# Fitting a helical minibinder to a Pseudomonas YbjN domain protein

The binder covers a patch of β-strands on the YbjN domain-containing protein from Pseudomonas, together with neighboring loops and helices. The strands offer aromatic and aliphatic side chains among polar ones, and much of the surrounding surface is acidic.

Target sequence: MIQVELSFEGSQGDIDKFVADSFPARDEDSHINFYGGDVSELMAAVGSVYNFDASSNGISICFIRPNVDSEWFEEIYHKLTVLRMGNIYLDYADEYGECAGYMAFRYGVIWEDHFNGEDLSEVSENLRRVLESWNTMSYLFDDADDADDADDADDADDADDA

Starting 88-residue minibinder: MNMREALKALKEIRKNPGAFSQEQLIEVYKALQKIADYPGFEHKDQRAIRFVFYDLGNVKENYEAFLEVMKKYTKRLVKILVKQLRAQ

Structure prediction before any mutation:
Amino acid sequence: MIQVELSFEGSQGDIDKFVADSFPARDEDSHINFYGGDVSELMAAVGSVYNFDASSNGISICFIRPNVDSEWFEEIYHKLTVLRMGNIYLDYADEYGECAGYMAFRYGVIWEDHFNGEDLSEVSENLRRVLESWNTMSYLFDDADDADDADDADDADDADDA
Amino acid sequence: MNMREALKALKEIRKNPGAFSQEQLIEVYKALQKIADYPGFEHKDQRAIRFVFYDLGNVKENYEAFLEVMKKYTKRLVKILVKQLRAQ
């Protein structure tokens, strides 16, 4: 499965309308449900949402898909354009840390790149930022935190965790 | 349940997962929901906690499945919470 974060920008009024029309709410199962009508076609194309953040000029939505391709992204940015959104961007990483990438729609043009295990010295700066942003890819950067095989809490004593 | 208490519970689940009832695991699950909203997390860590909470929510009515998902993520959650508590 692929973890995806979709981000887009708009005017404060259009963002406020999106939130008001969609009425996003987290249920007891941590699913974020969208109860309003005008965004329903977008949400049907996105799928199951586990994170939703809104600011005065932008929205970020996190979800999971079996795949991410340019034909699906075209559907997404067309729907967002109808909603008056721009600066449309997504990044993604698989749950096993094997691949990651991004797709963006700006100025009528798609920009994209994909990581599939290349040497880090050969990845673009934009792709490197994507890799750094996903916890499943953090092993590529020699994280100084403990290896995932070792117990970083050697005792059960809470006082030592401070 | 605060962040330090959740961390302790997660460490105990990792060491002895079968000792926890469904009700006790659900209490940790609810604590993760509140913890995920803490604004001090780095974005990638907050997103990771919210994903775990989502994955657990899909199976919370099935004790065996819920326990297996908890076991899958306890190490990563412990690492994230330890990092955050050390930064405070």

All structures and binding outcomes here are computed predictions, and none has been measured.

The binder's helix 3 supplies most of the interface. Its R47 forms a salt bridge with target E5, lies against target Y50, C62 and W134, and hydrogen-bonds to the backbone of target S133. Binder F51 and Y54 cover target Y50 and I64. Each trial makes one or more swaps in the running best, initially the starting design, and is compared with it.

## Helix 4 and the center of helix 3

Trial 1, V82→A in helix 4, is predicted to stabilize the complex. Neither side chain keeps a contact with the target. Binder Y54 gains a hydrogen bond to target S48, but nothing at position 82 explains the result. The swap is carried forward.

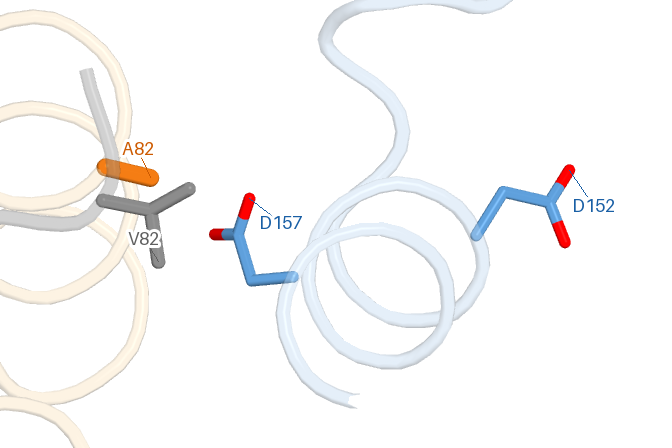
V82→A is shown with target D152 and D157, with the old side chain gray, the new one orange and target residues blue. In every panel, a dashed line is a polar contact in that particular model; the description keeps to bonds found in a majority of the models.

Trial 2, R47→G + R50→L + F51→W in helix 3, is strongly disfavored by the calculation. The variant cannot be placed reliably on the target. Glycine cannot reproduce the salt bridge to target E5, leucine cannot hydrogen-bond to target N51 as R50 does, and tryptophan needs more room than phenylalanine. Any of these could contribute, and all are dropped.

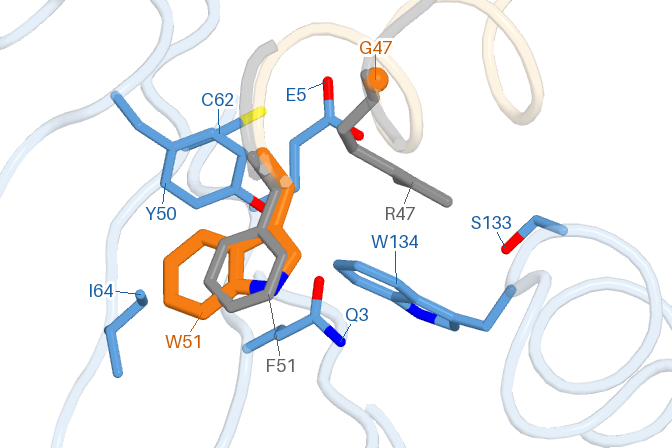
F51→W and R47→G are laid onto the earlier pose beside target E5, Y50, I64 and W134.

Trial 3 makes R47→W alone, and the predicted effect is strongly negative. Again no dependable pose emerges. Arginine combines a slender stem with a charged tip, and a rigid, neutral indole probably cannot both fit against target W134 and satisfy target E5. R47 stays.

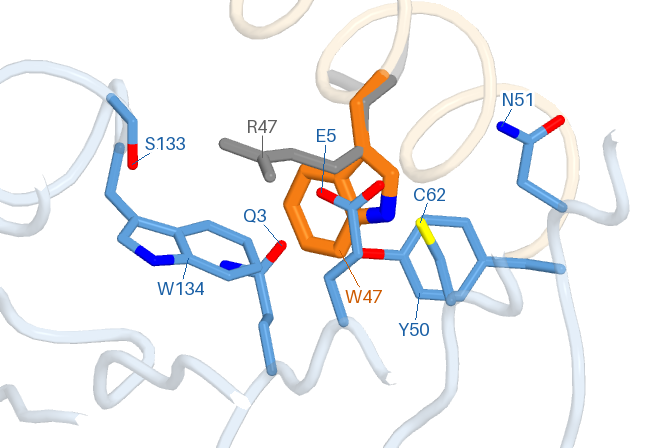
R47→W is laid onto the earlier pose among target E5, Y50, C62 and W134.

In trial 4, the calculation favors F53→V in helix 3. Phenylalanine rests on target S30, whereas valine only grazes target D29 and S30, and binder Q33 gains a hydrogen bond to the backbone of target E28. A smaller side chain may let this polar loop settle against the binder. The variant becomes the running best.

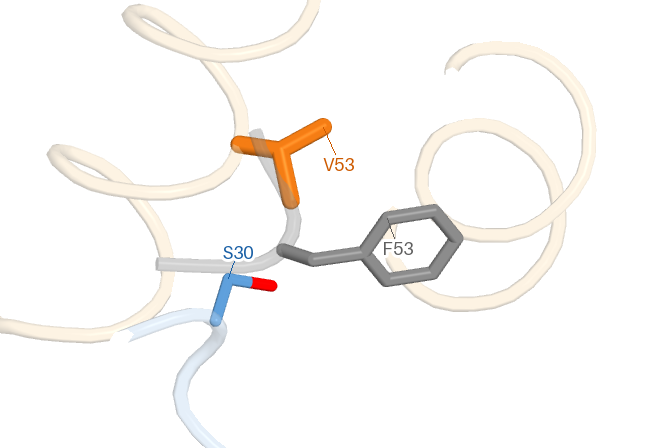
F53→V is shown beside target S30.

Trial 5 combines K8→R + R47→Y + A48→W and is predicted to destabilize the complex greatly. In helix 1, R8 gains a salt bridge to target D158, while W48 reaches target N135. Y47 touches target N51 and C62 and hydrogen-bonds to target D53, but both position 47 and binder H43 lose their hold on target E5. That loss plausibly outweighs the gains, and the set is discarded.

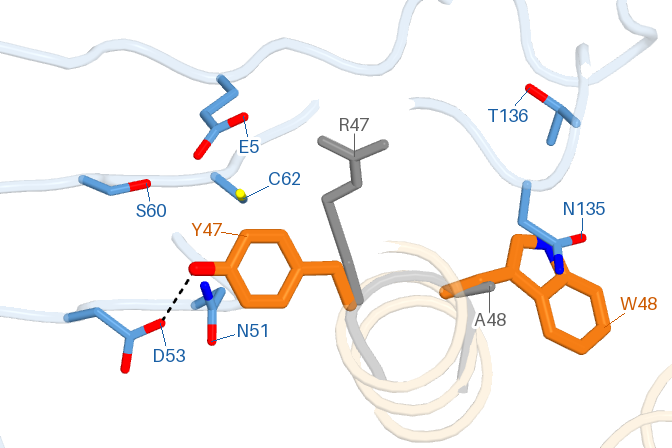
R47→Y and A48→W are shown with target E5, D53, C62 and N135.

## Along the strand-facing helix

For trial 6, Y54→I + K72→Y + K75→R, the predicted effect is negative. Isoleucine keeps target H31 and Y50 but loses target I64 and the hydrogen bond to S48. In helix 4, Y72 gives up a salt bridge to target E95 as R75 gains one to target D149. The pose shifts, no swap can be singled out, and none is kept.

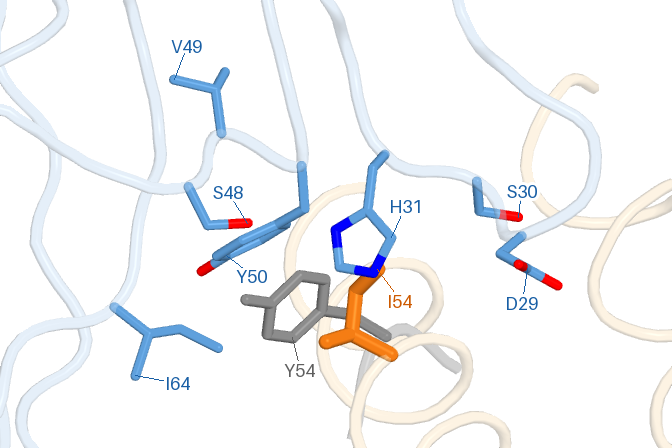
Y54→I is shown with target H31, S48, Y50 and I64.

Trial 7, K44→F in helix 3, is strongly disfavored. Both side chains lie against target S133, but the binder shifts. Its R47 gains a salt bridge to target D91 while losing target Y50 and the backbone bond to S133. The ring appears to disturb the seating of its neighbors, and K44 is retained.

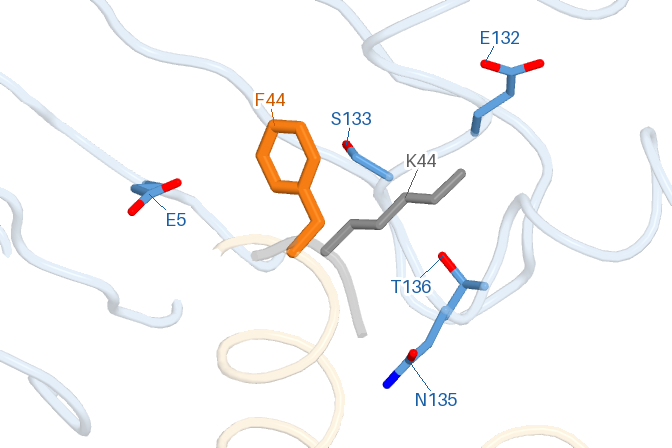
K44→F is shown near target E132, S133 and N135.

Trial 8, R50→D, is predicted to destabilize the complex severely. Aspartate preserves the hydrogen bond to target N51 and removes a positive charge beside target R26. However, the salt bridge to target D53 disappears, and binder R47 loses target Y50. Placing an acid near D53 probably costs more than the relief at R26 returns. The swap is dropped.

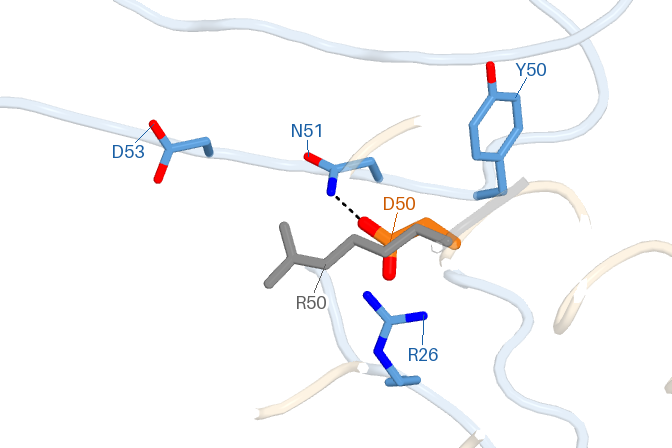
R50→D is shown among target R26, Y50, N51 and D53.

The calculation disfavors trial 9, A48→V in helix 3. Neither residue touches the target consistently, so the contacts leave this unexplained. Alanine stays.

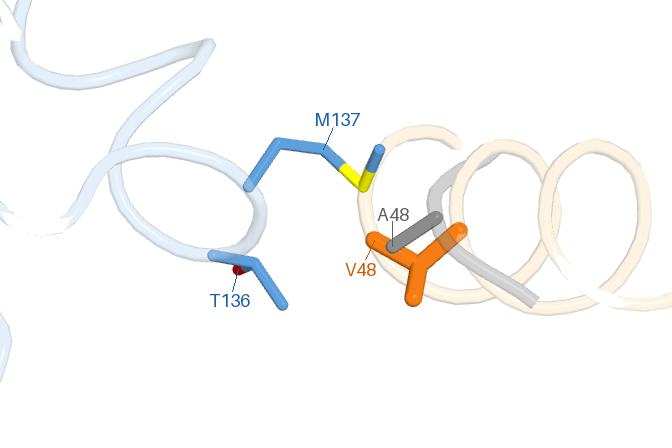
A48→V is shown with target T136 and M137.

Trial 10, Y54→H + K71→L + R76→M, is predicted to be roughly neutral. Histidine keeps target H31, Y50 and the hydrogen bond to S48, though it loses I64. In helix 4, position 71 remains out of contact and position 76 moves from target T136 to N135. Binder K79 gains a salt bridge to target D142 while R50 loses its own to target D53. These changes may cancel, and the running best stands.

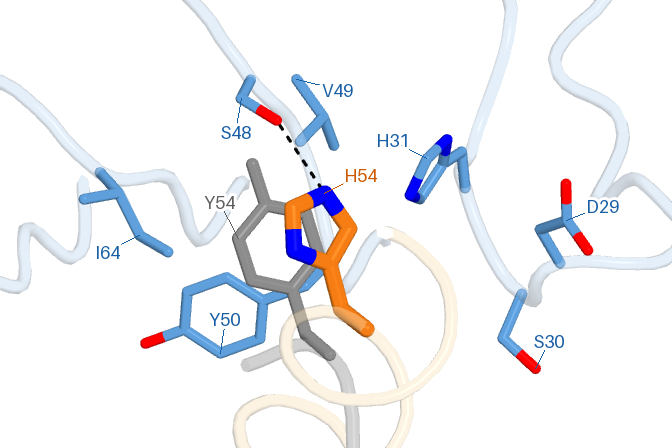
Y54→H is shown with target H31, S48, Y50 and I64.

Trial 11, K44→Y + V53→Y + N58→T, has a strongly negative predicted effect. Y44 hydrogen-bonds to target D91, but Y53 finds no lasting partner and T58 loses asparagine's hydrogen bond to target H31. The pose shifts and binder R47 leaves target Y50, as in trial 7. A ring at 44 is therefore a suspect, although the other swaps may contribute. None is kept.

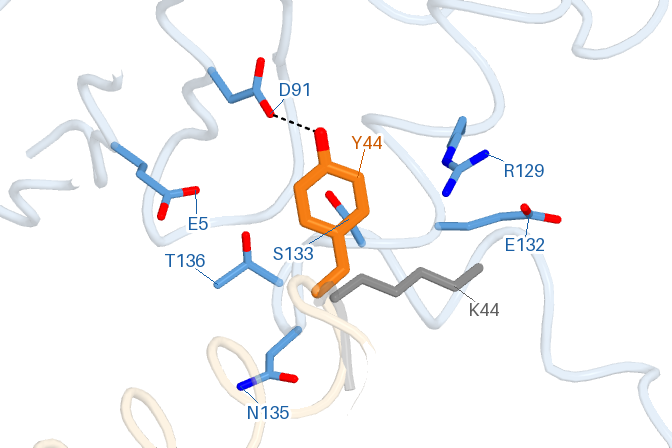
K44→Y is shown near target D91, E132 and S133.

## The polar rim and neighboring loops

The calculation strongly disfavors trial 12, K11→F + R50→Y + K60→I, and yields no trustworthy pose. In the running best, K11 in helix 1 touches target D151, R50 pairs with target D53, and the loop residue K60 pairs with target D29. Removing these positive charges probably spoils the match to an acidic surface. The set is discarded.

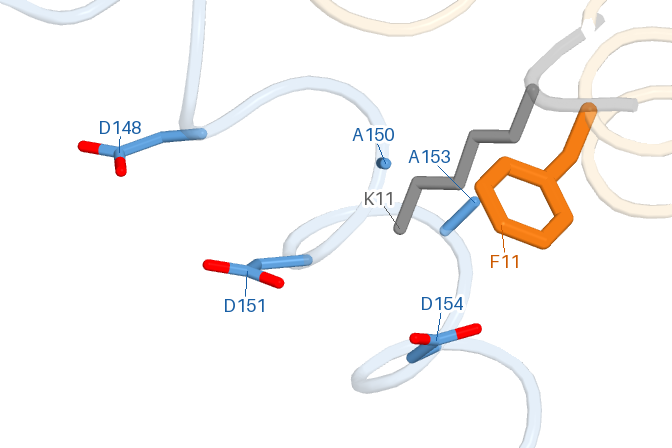
K11→F is shown with target D148, D151 and D154.

Trial 13, K75→T in helix 4, leaves predicted stability about the same. Neither residue holds a target contact here, and binder F51 loses its contact with target Q3 at little apparent cost. The running best is unchanged.

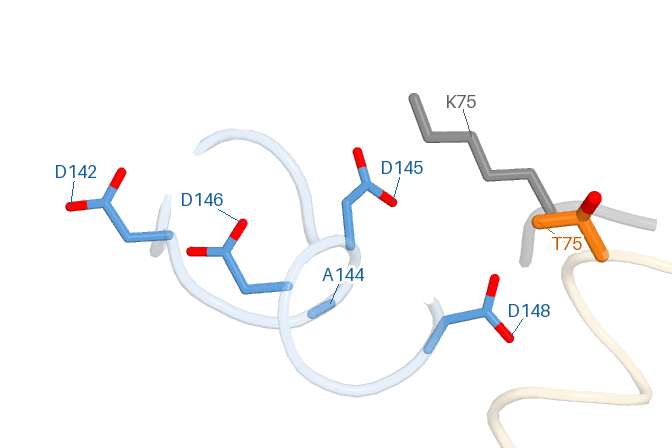
K75→T is shown with target D145, D146 and D148.

Trial 14, Q33→R + Q46→K + R50→N, is predicted to stabilize the complex. In helix 2, R33 keeps glutamine's hydrogen bonds to target S30 and the E28 backbone and adds the D27 backbone, despite approaching the like charge of target R26. K46 takes over the salt bridge to target D53 from a previously idle position. N50 hydrogen-bonds to both target R26 and N51 and rests on target Y50. Moving the charge one helical turn may satisfy D53 while giving R26 a neutral partner, but no swap is tested alone. All three are carried forward.

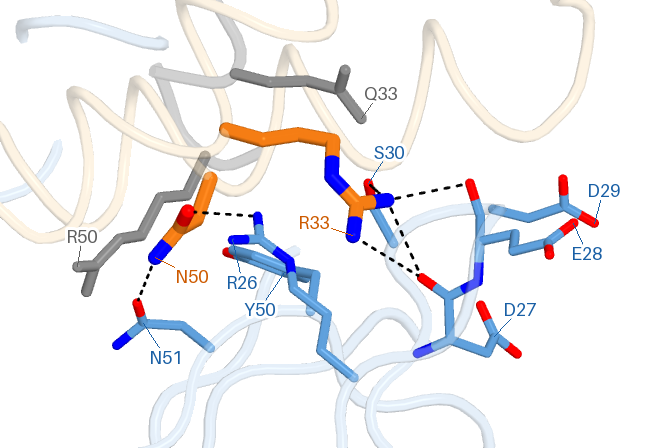
Q33→R and R50→N are shown with target R26, D27, E28, S30 and N51.

Trial 15 applies A48→V to this new running best, and the predicted effect is negative. Alanine now touches target M137, and valine adds target T136. Meanwhile binder R47 loses target Y50, and R33 loses its hydrogen bond to target S30. Valine's branched side chain suits helices less well than alanine, which could account for both trials of this swap. A48 remains.

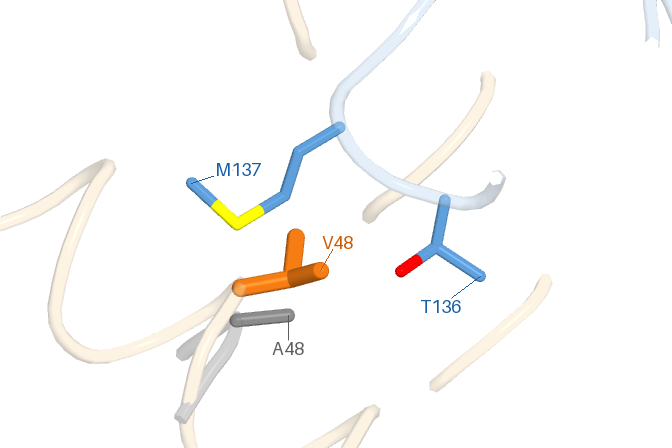
A48→V is shown beside target T136 and M137.

## The whole interface

The best design overall comes from trial 14 and carries Q33→R + Q46→K + R50→N + F53→V + V82→A. The calculation strongly favors it over the start.

Its sequence: MNMREALKALKEIRKNPGAFSQEQLIEVYKALRKIADYPGFEHKDKRAINFVVYDLGNVKENYEAFLEVMKKYTKRLVKILAKQLRAQ

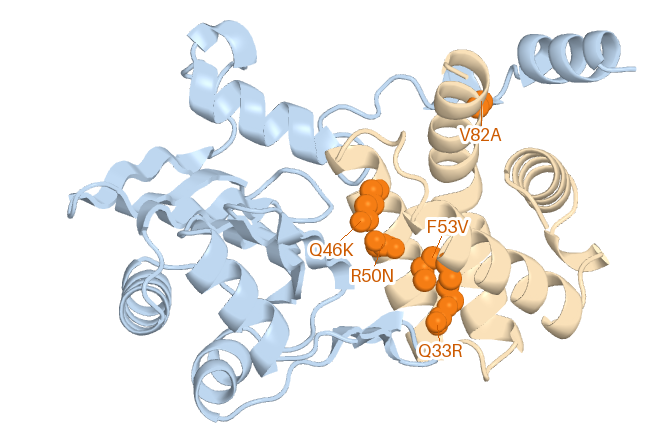
The final complex is shown with the target pale blue, the binder pale orange and side chains that differ from the start as orange spheres.

The predictions favor an interface carried by helix 3, with arginine at binder position 47 joining target E5 to the surface around Y50, C62 and W134. Binder F51 and Y54 supply aromatic packing, and histidine at 54 appears tolerable in one combination. Around them, the favored binder has lysine at 44, alanine at 48, and valine rather than phenylalanine at 53.

At the rim, the predictions favor binder R33, K46 and N50 as a set, in a design whose K60, K72, K75 and K79 pair with target acids. They argue against replacing R47, placing a ring at 44, enlarging 48, putting an acid at 50, or stripping several positive charges from the face that meets this acidic target.